# Designing a minibinder against UspA5

The surface this binder covers on UspA5, a universal stress protein from Methanosarcinaceae, is a largely hydrophobic patch formed by a helix, the final strand and the loops nearby. The 75-residue minibinder lays its first helix across the patch and pairs its first strand with the target's last.

Target sequence: MEGSHFKRILIATDGSENAERAASYGINLAKAADAEVDALYVISTQHAVTTRTVKSWSEGLEEYLTNKGRAAINYVEKLGKEAGLEVKPTFLKGIPADKILEYAQENNIDLIIMGTQGLTGIKKFLIGSVAEKVVRHSTVPVMVIR

Starting binder: MSDSDDESFIELVLRLLRALKEARENGRSIDEVVREFRKILRNSKTPVEHRVEFNWPDGQIVLITDDDIELRRRR

Predicted structure:
């Protein structure tokens, strides 16, 4: 295949407003490129390391995080539907940057699209730690929407 | 109607992205692609809707800002 065409685009989202802007941009770009779109939300396991867990409390936290992920993915799917695109939803658990990179390699993603900041990254840094790690280690282009 | 002059920001970004990818795959200079698209952006009067950053695996960065396109290199 001649390589100037983008066929499969990954939108990585954490449900933040910045991620929603990136998703909107990514859907419009995918429509213009006639590309397939995957949407990925990673449920971070880093919080589990610091949690002293009672069973019922742990179950409540997991449900809360899963519901946030579902809402984030549903938003991207809604944008896709409005643009006439089907979006392949995916949920993973783990370290976000690692899972994004693994997914992109395993699924032949041509382009990763993400925002500059996550839910906790609105401080003095212009780019969040997840995006920085993805940019640093990706084997495909990473488009960052500011 | 004269739609030939009305390129959206998304269409411009897609053209740039494809041109950058093609140049890289064929061993051609991306400096020339950036220079060409900088002129296109400035002449088209297409408003920049978002600041967009393309990060390539070899550390090259192409950044779209207001009416400029910058080529930078991560060390």
């Amino acid at each position: 295949m001649e390589g100037s065409h983008f066929k499969r685009i990954l939108i990585a989202t954490d449900g933040s407003e910045n991620a929603e802007r990136a998703a909107s941009y990514g859907i419009n770009l995918a429509k213009a490129a006639d590309a397939e779109v995957d949407a990925l939300y990673v449920i971070s396991t880093q919080h589990a390391v610091t949690t002293r867990t009672v069973k019922s409390w742990s179950e409540g936290l997991e449900e809360y995080l899963t519901n946030k992920g579902r809402a984030a993915i549903n938003y991207v799917e809604k944008l896709g539907k409005e643009a006439g695109l089907e979006v392949k939803p995916t949920f993973l658990k783990g370290i976000p940057a690692d899972k994004i990179l693994e997914y992109a390699q395993e699924n032949n993603i041509d382009l990763i699209i993400m925002g500059t900041q996550g839910l906790t990254g609105i401080k003095k840094f212009l780019i969040g730690s997840v995006a920085e790690k993805v940019v640093r280690h990706s084997t495909v282009p990473v488009m960052v929407i500011r | 109607m004269s739609d030939s002059d009305d390129e959206s920001f998304i269409e411009l970004v897609l053209r740039l992205l494809r041109a950058l990818k093609e140049a890289r795959e064929n061993g051609r200079s991306i400096d020339e692609v950036v220079r060409e698209f900088r002129k296109i952006l400035r002449n088209s009067k297409t408003p920049v809707e978002h600041r967009v950053e393309f990060n390539w695996p070899d550390g090259q960065i192409v950044l779209i800002t207001d009416d400029d396109i910058e080529l930078r290199r991560r060390r």

The structures and all effects on binding come from a prediction model, so they are presumably reasonable guesses, but none is measured. Each step mutates the baseline, the best binder so far.

## 1. V13→T and W56→L

V13, in the binder's first helix, packs against target Y25, and W56, in its first strand, rests on target P141. The variant is predicted to bind better and becomes the baseline.

T13 keeps the packing and adds a hydrogen bond to Y25, a plausible benefit of placing a hydroxyl beside tyrosine. L56 only grazes P141, while binder L63 picks up target F125. Either mutation could be responsible.

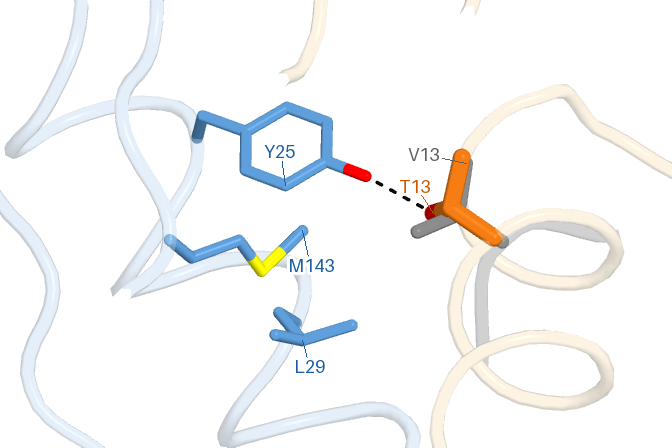
V13→T beside target Y25, L29 and M143, with the old side chain gray, the new one orange and target residues blue. Here and below, any dashes link polar atoms that lie close in one sampled model; the description keeps to bonds found in a majority of the models.

## 2. E22→W and E53→F

Helix residue E22 has a backbone hydrogen bond to target S4. Strand residue E53 pairs with the backbone of target V144 and forms a salt bridge with R146. This design is expected to be a weaker binder.

The pose shifts: W22 hardly reaches S4, and F53 packs on target I127, V135 and V144, pairing with V142 instead. The new packing apparently fails to repay the lost salt bridge and T13's lost hold on target Y25.

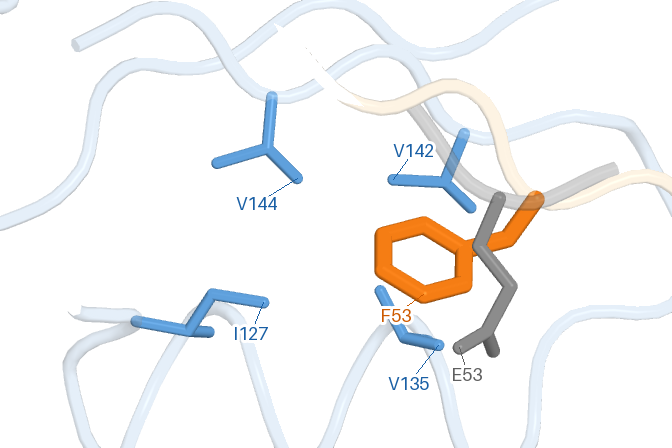
E53→F near target I127, V135, V142 and V144, with the old binder laid onto the new pose.

## 3. F9→L and R51→K

F9, in the first helix, packs on target Y25. Loop residue R51 lies against target R146, backbone bonded to backbone. The pair is predicted to bind worse.

K51 preserves both interactions and the positive charge. L9 has no steady contact, and packing loosens at binder T13, L17 and H50, which may account for the decline.

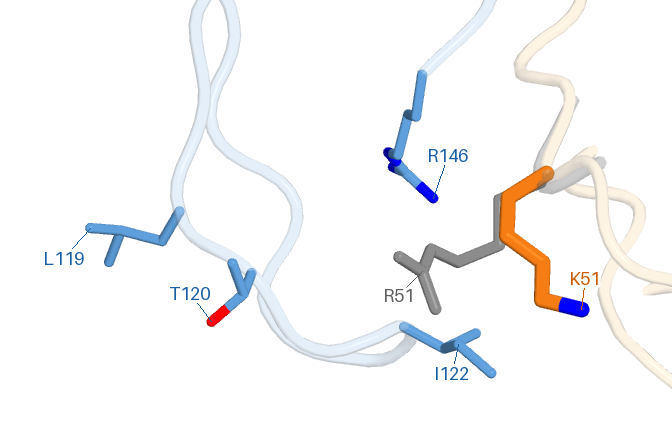
R51→K near target L119, T120, I122 and R146.

## 4. I10→A and N55→S

Helix residue I10 spans target Y25, N28 and L29. Strand residue N55 packs on target V135 and V142, bonding to the V142 backbone through both backbone and side chain. A weaker binder is expected.

A10 reaches only N28, and S55 loses the side-chain bond and the packing on V142. Both replacements are probably too short.

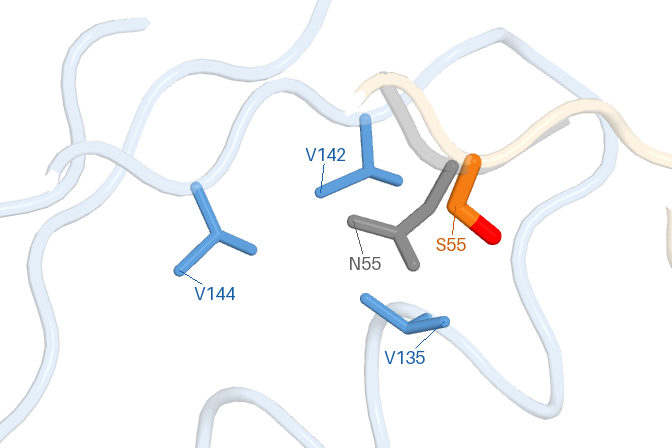
N55→S beside target V135, V142 and V144.

## 5. K39→R and H50→I

K39, in the second helix, has no steady target contact, while loop residue H50 touches target Y25 and I145. The result is predicted to bind far worse.

R39 also stays clear of the target, and I50 keeps Y25 but loses I145. Suspicion falls on position 50, where a branched side chain may fit less well than a flat ring.

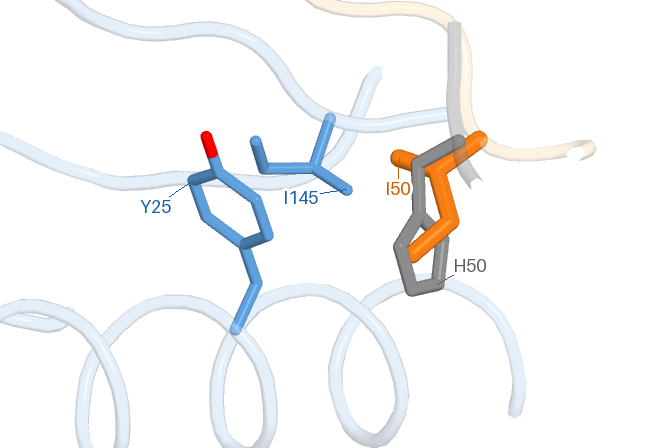
H50→I beside target Y25 and I145.

## 6. R18→Y and R74→I

Helix residue R18 packs on target F6. R74, in the binder's tail, packs on target V135, close to the like-charged R136. This variant is expected to be a much weaker binder.

Y18 touches target H5 as well as F6, but I74 only brushes V135 and R136. Arginine's reach at position 74 may be worth more than relief from charge repulsion.

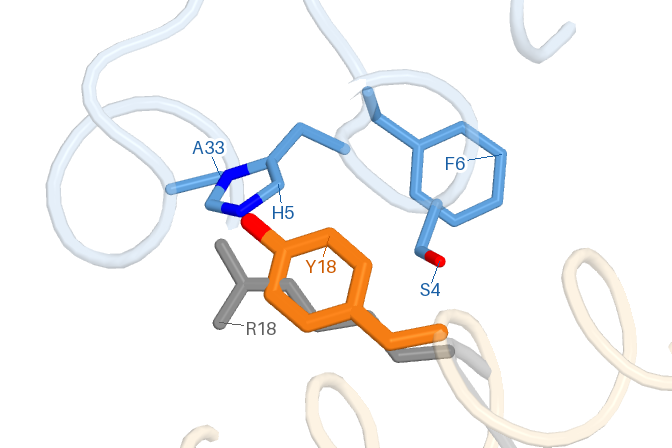
R18→Y near target S4, H5, F6 and A33.

## 7. E53→Q and N55→L

Both sites lie on the pairing strand, with E53 bridging to target R146 and N55's side chain bonding to the backbone of target V142. The design is predicted to bind far worse.

Backbone pairing survives, and L55 packs on target V135 and V144, but both polar side-chain links disappear. Glutamine has no charge and leucine cannot donate a side-chain hydrogen bond, which probably explains the drop.

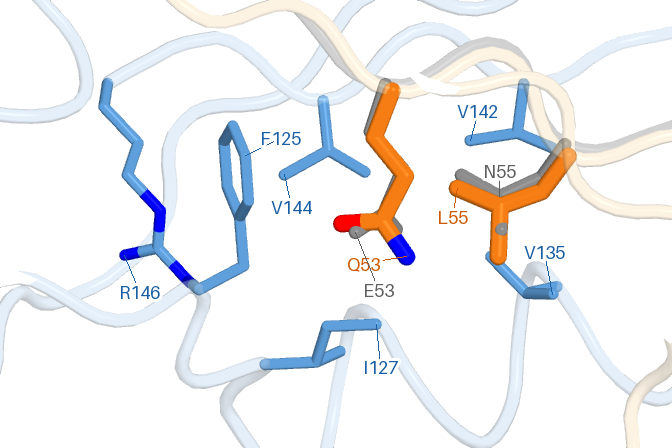
N55→L and E53→Q among target F125, I127, V135, V142, V144 and R146.

## 8. I10→S and L17→E

On the first helix, I10 covers target Y25, N28 and L29, and L17 covers target F6 and L111. A far weaker binder is expected.

The model finds no reliable placement for it. A small polar group and a negative charge both seem ill suited to this hydrophobic face.

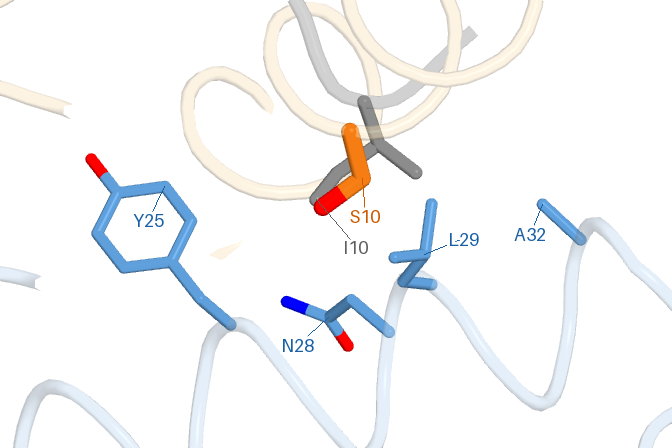
I10→S near target Y25, N28, L29 and A32.

## 9. L63→P and R74→K

L63, in the second strand, touches target F125, and R74 rests on target V135. Together the mutations are predicted to bind far worse.

Again the binder cannot be placed with confidence. Proline lacks a backbone NH and may disrupt the binder's sheet, though lysine could also contribute.

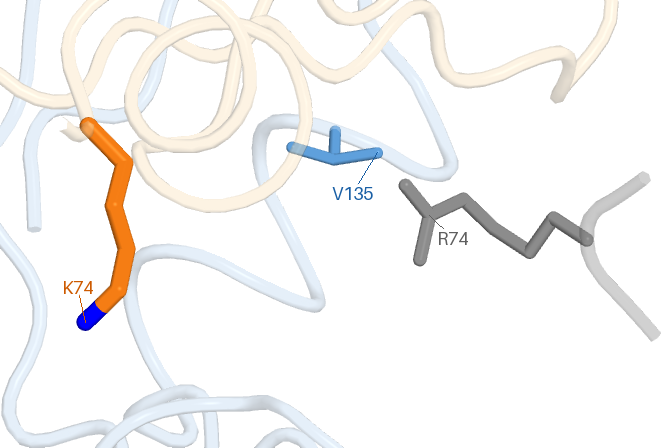
R74→K near target V135, with the variant laid onto the earlier design's pose.

## 10. V52→T and R74→Q

Strand residue V52 sits on target M143 and I145, and R74 on target V135. The variant is expected to be a much weaker binder.

T52 keeps both neighbors but brings a hydroxyl into nonpolar surroundings, while Q74 scarcely touches V135 and R136. Either could be costly.

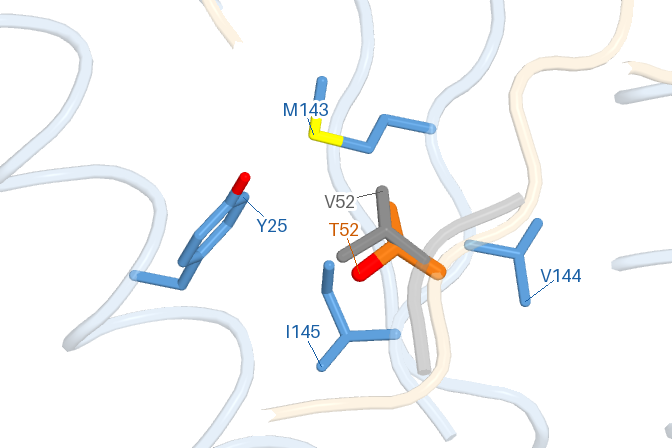
V52→T among target Y25, M143, V144 and I145.

## 11. I10→L and L17→Y

I10 packs against target Y25, N28 and L29, and L17 against target F6 and L111. This combination is predicted to bind far worse.

L10 retains its partners, and Y17 even adds target P141 and a hydrogen bond to the D110 backbone. Binder L63 loses target F125, but the contacts hardly explain so large a decline. Tyrosine may crowd the helix.

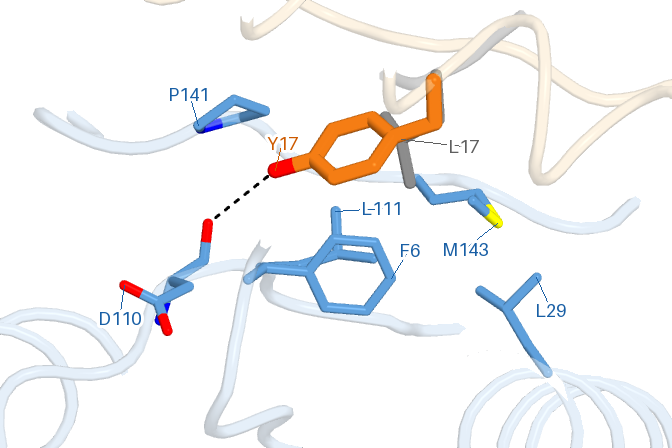
L17→Y among target F6, L29, D110, L111, P141 and M143.

## 12. K21→M and F54→Y

Helix residue K21 packs on target S4 and F6 and hydrogen-bonds to the H5 backbone. Strand residue F54 lies on target M143. A much weaker binder is expected.

M21 touches target H5, F6 and P141 but cannot make lysine's bond, although binder E25 now bonds to H5. Y54 stays on M143. The lost amine or a partly buried hydroxyl may be the cost.

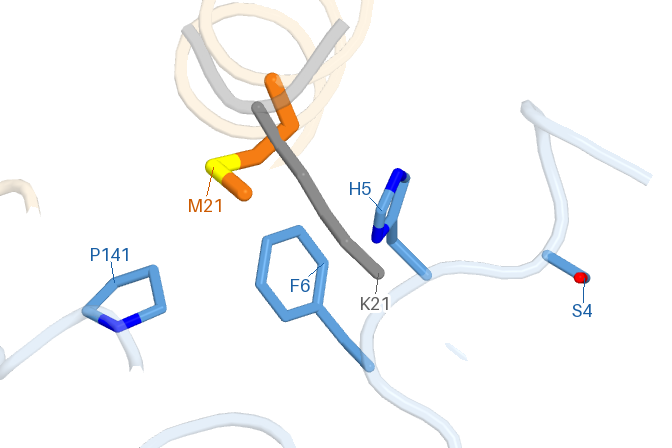
K21→M near target S4, H5, F6 and P141.

## 13. F9→I and L63→F

F9 contacts target Y25, and L63 contacts target F125. The design is predicted to bind about as well as the baseline, which stays in place.

Neither new side chain has a steady target contact, while binder F54 trades target M143 for L111 and P141. Both original contacts appear dispensable here, so losing F9's contact may not by itself explain step 3.

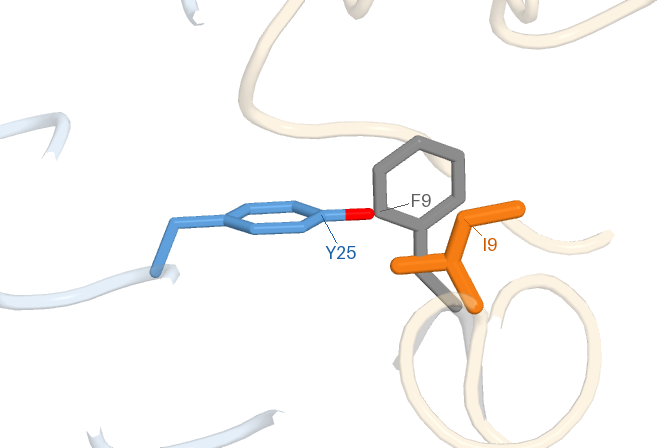
F9→I beside target Y25.

## 14. L14→I and L63→I

Helix residue L14 nestles against target L29, A32 and A33, and L63 meets target F125. These mutations are expected to give a far weaker binder.

I14 keeps its partners, I63 loses F125, and packing slips at binder T13, H50 and R51. Since step 13 tolerates losing F125, isoleucine's branching close to the backbone may be unsettling the helix's fit.

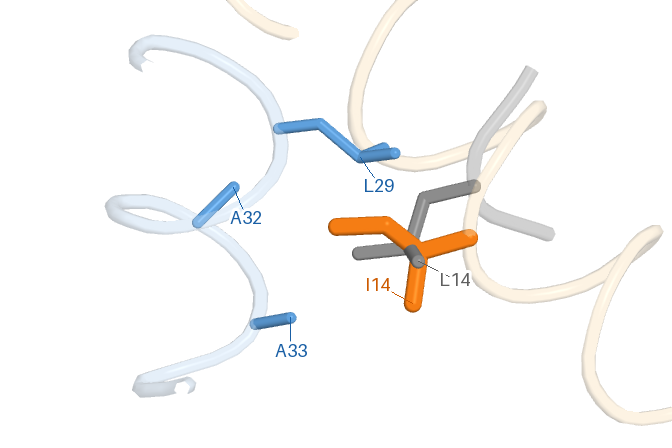
L14→I against target L29, A32 and A33.

## 15. R18→L and N55→F

R18 lies on target F6, while N55 packs on target V135 and V142 and bonds to the latter's backbone. The variant is predicted to bind worse.

L18 touches target H5 and F6. F55 spreads over target I127, V135 and V144 but gives up the side-chain hydrogen bond, which extra hydrophobic contact apparently does not replace.

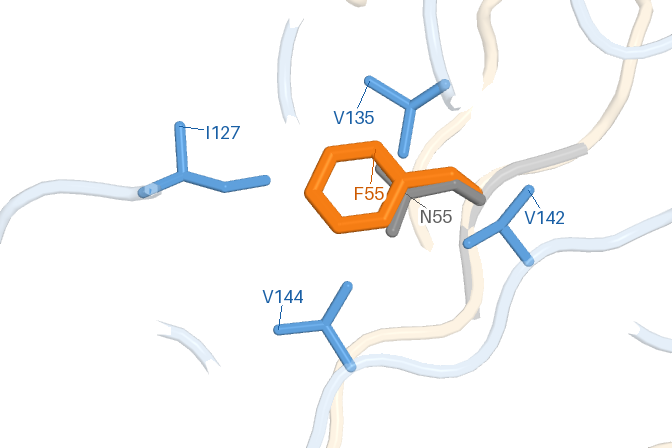
N55→F among target I127, V135, V142 and V144.

## 16. R18→T and E53→Q

R18 packs on target F6, and E53 forms its salt bridge with target R146. The outcome is expected to be a weaker binder.

T18 touches target H5 instead of F6, and Q53 makes only a neutral hydrogen bond to R146. Both exchanges plausibly cost something.

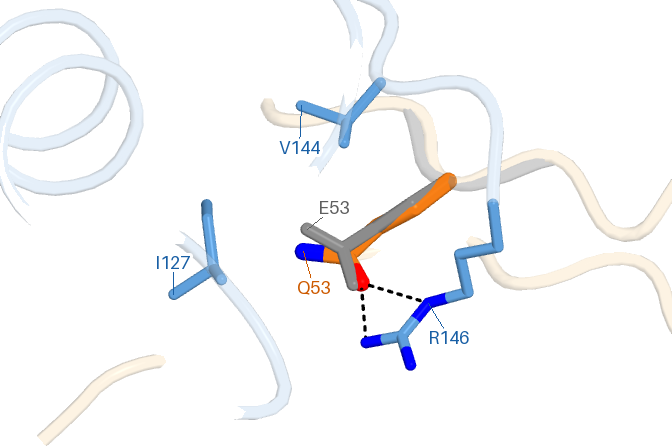
E53→Q near target I127, V144 and R146.

## 17. L17→A and R51→E

L17 packs on target F6 and L111, and R51 lies along target R146, with their backbones bonded. This design is predicted to bind better and becomes the baseline.

E51 keeps those interactions and adds a salt bridge to R146, while E53's bridge drops out. A17 touches only F6, and binder F54 gains target P141. Replacing like charges with opposite ones is the likeliest benefit, though alanine may also ease the fit.

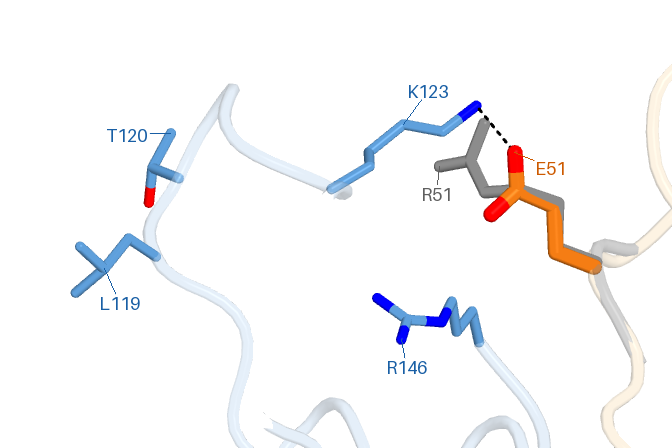
R51→E near target L119, T120, K123 and R146.

## 18. L14→Y and N55→F

L14 fits against target L29, A32 and A33, and N55 packs on target V135 and V142, with its side chain bonded to V142. A far weaker binder is expected.

Y14 keeps the same neighbors but may be too bulky. F55 adds target V144 and again forfeits the side-chain bond. Binder K21 loses its bond to target H5, and the R146 salt bridge passes from E51 back to E53.

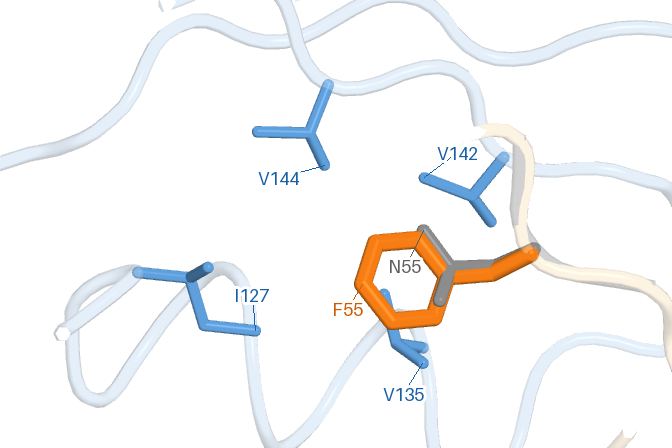
N55→F beside target I127, V135, V142 and V144.

## 19. E7→L and E53→I

Loop residue E7 has no steady target contact, and E53 now only pairs with the backbone of target V144. The variant is predicted to bind worse.

L7 makes no lasting contact either. I53 keeps the pairing and reaches target F125, but binder F54 and P57 lose target P141. Negative charge near R146 may help even without a direct bridge.

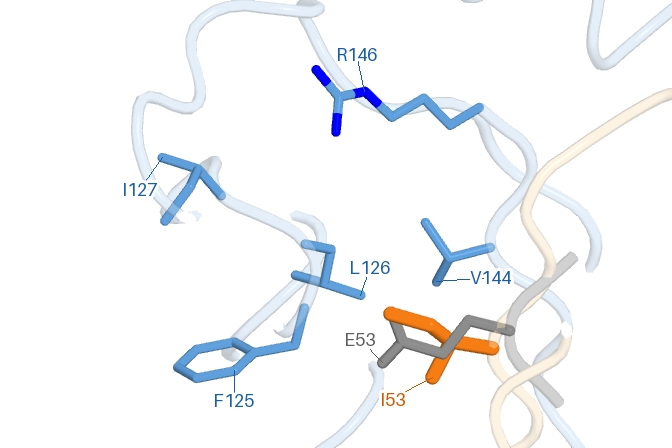
E53→I among target F125, L126, I127, V144 and R146.

## What this target wants from a binder

The best design is the baseline from step 17, carrying V13→T, L17→A, R51→E and W56→L. It is predicted to bind far better than the starting binder, with a confidently modelled interface.

Final binder: MSDSDDESFIELTLRLARALKEARENGRSIDEVVREFRKILRNSKTPVEHEVEFNLPDGQIVLITDDDIELRRRR

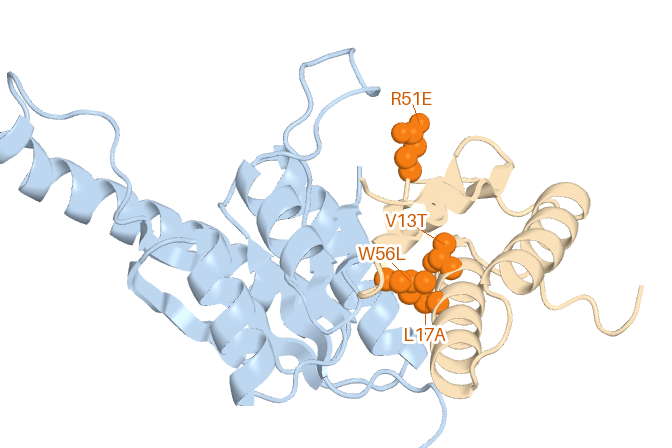
The final complex, with the target pale blue, the binder pale orange and side chains that differ from the start as orange spheres.

Because every step pairs mutations, preferences at single positions are inferences. On the binder's helix, the predictions favor I10 and L14 against the target helix from Y25 to A33, with T13 offering Y25 a hydrogen bond. They favor a small nonpolar residue at 17, and the long, basic R18 and K21 beside target S4 to F6.

Along the strand, they favor backbone pairing with target V142, V144 and R146, glutamates at binder positions 51 and 53 near R146, and an asparagine at 55 to bond with the V142 backbone. Binder H50, V52 and F54 supply packing on target I145, M143 and P141, and R74 rests on target V135. Every variant replacing R74 is predicted to bind far worse, despite the nearby positive charge of target R136.

The predictions argue against shrinking position 10, putting tyrosine at 14 or 17 or a charge at 17, placing proline in the second strand, and trading the polar side chains at 53 and 55 for hydrophobic contact.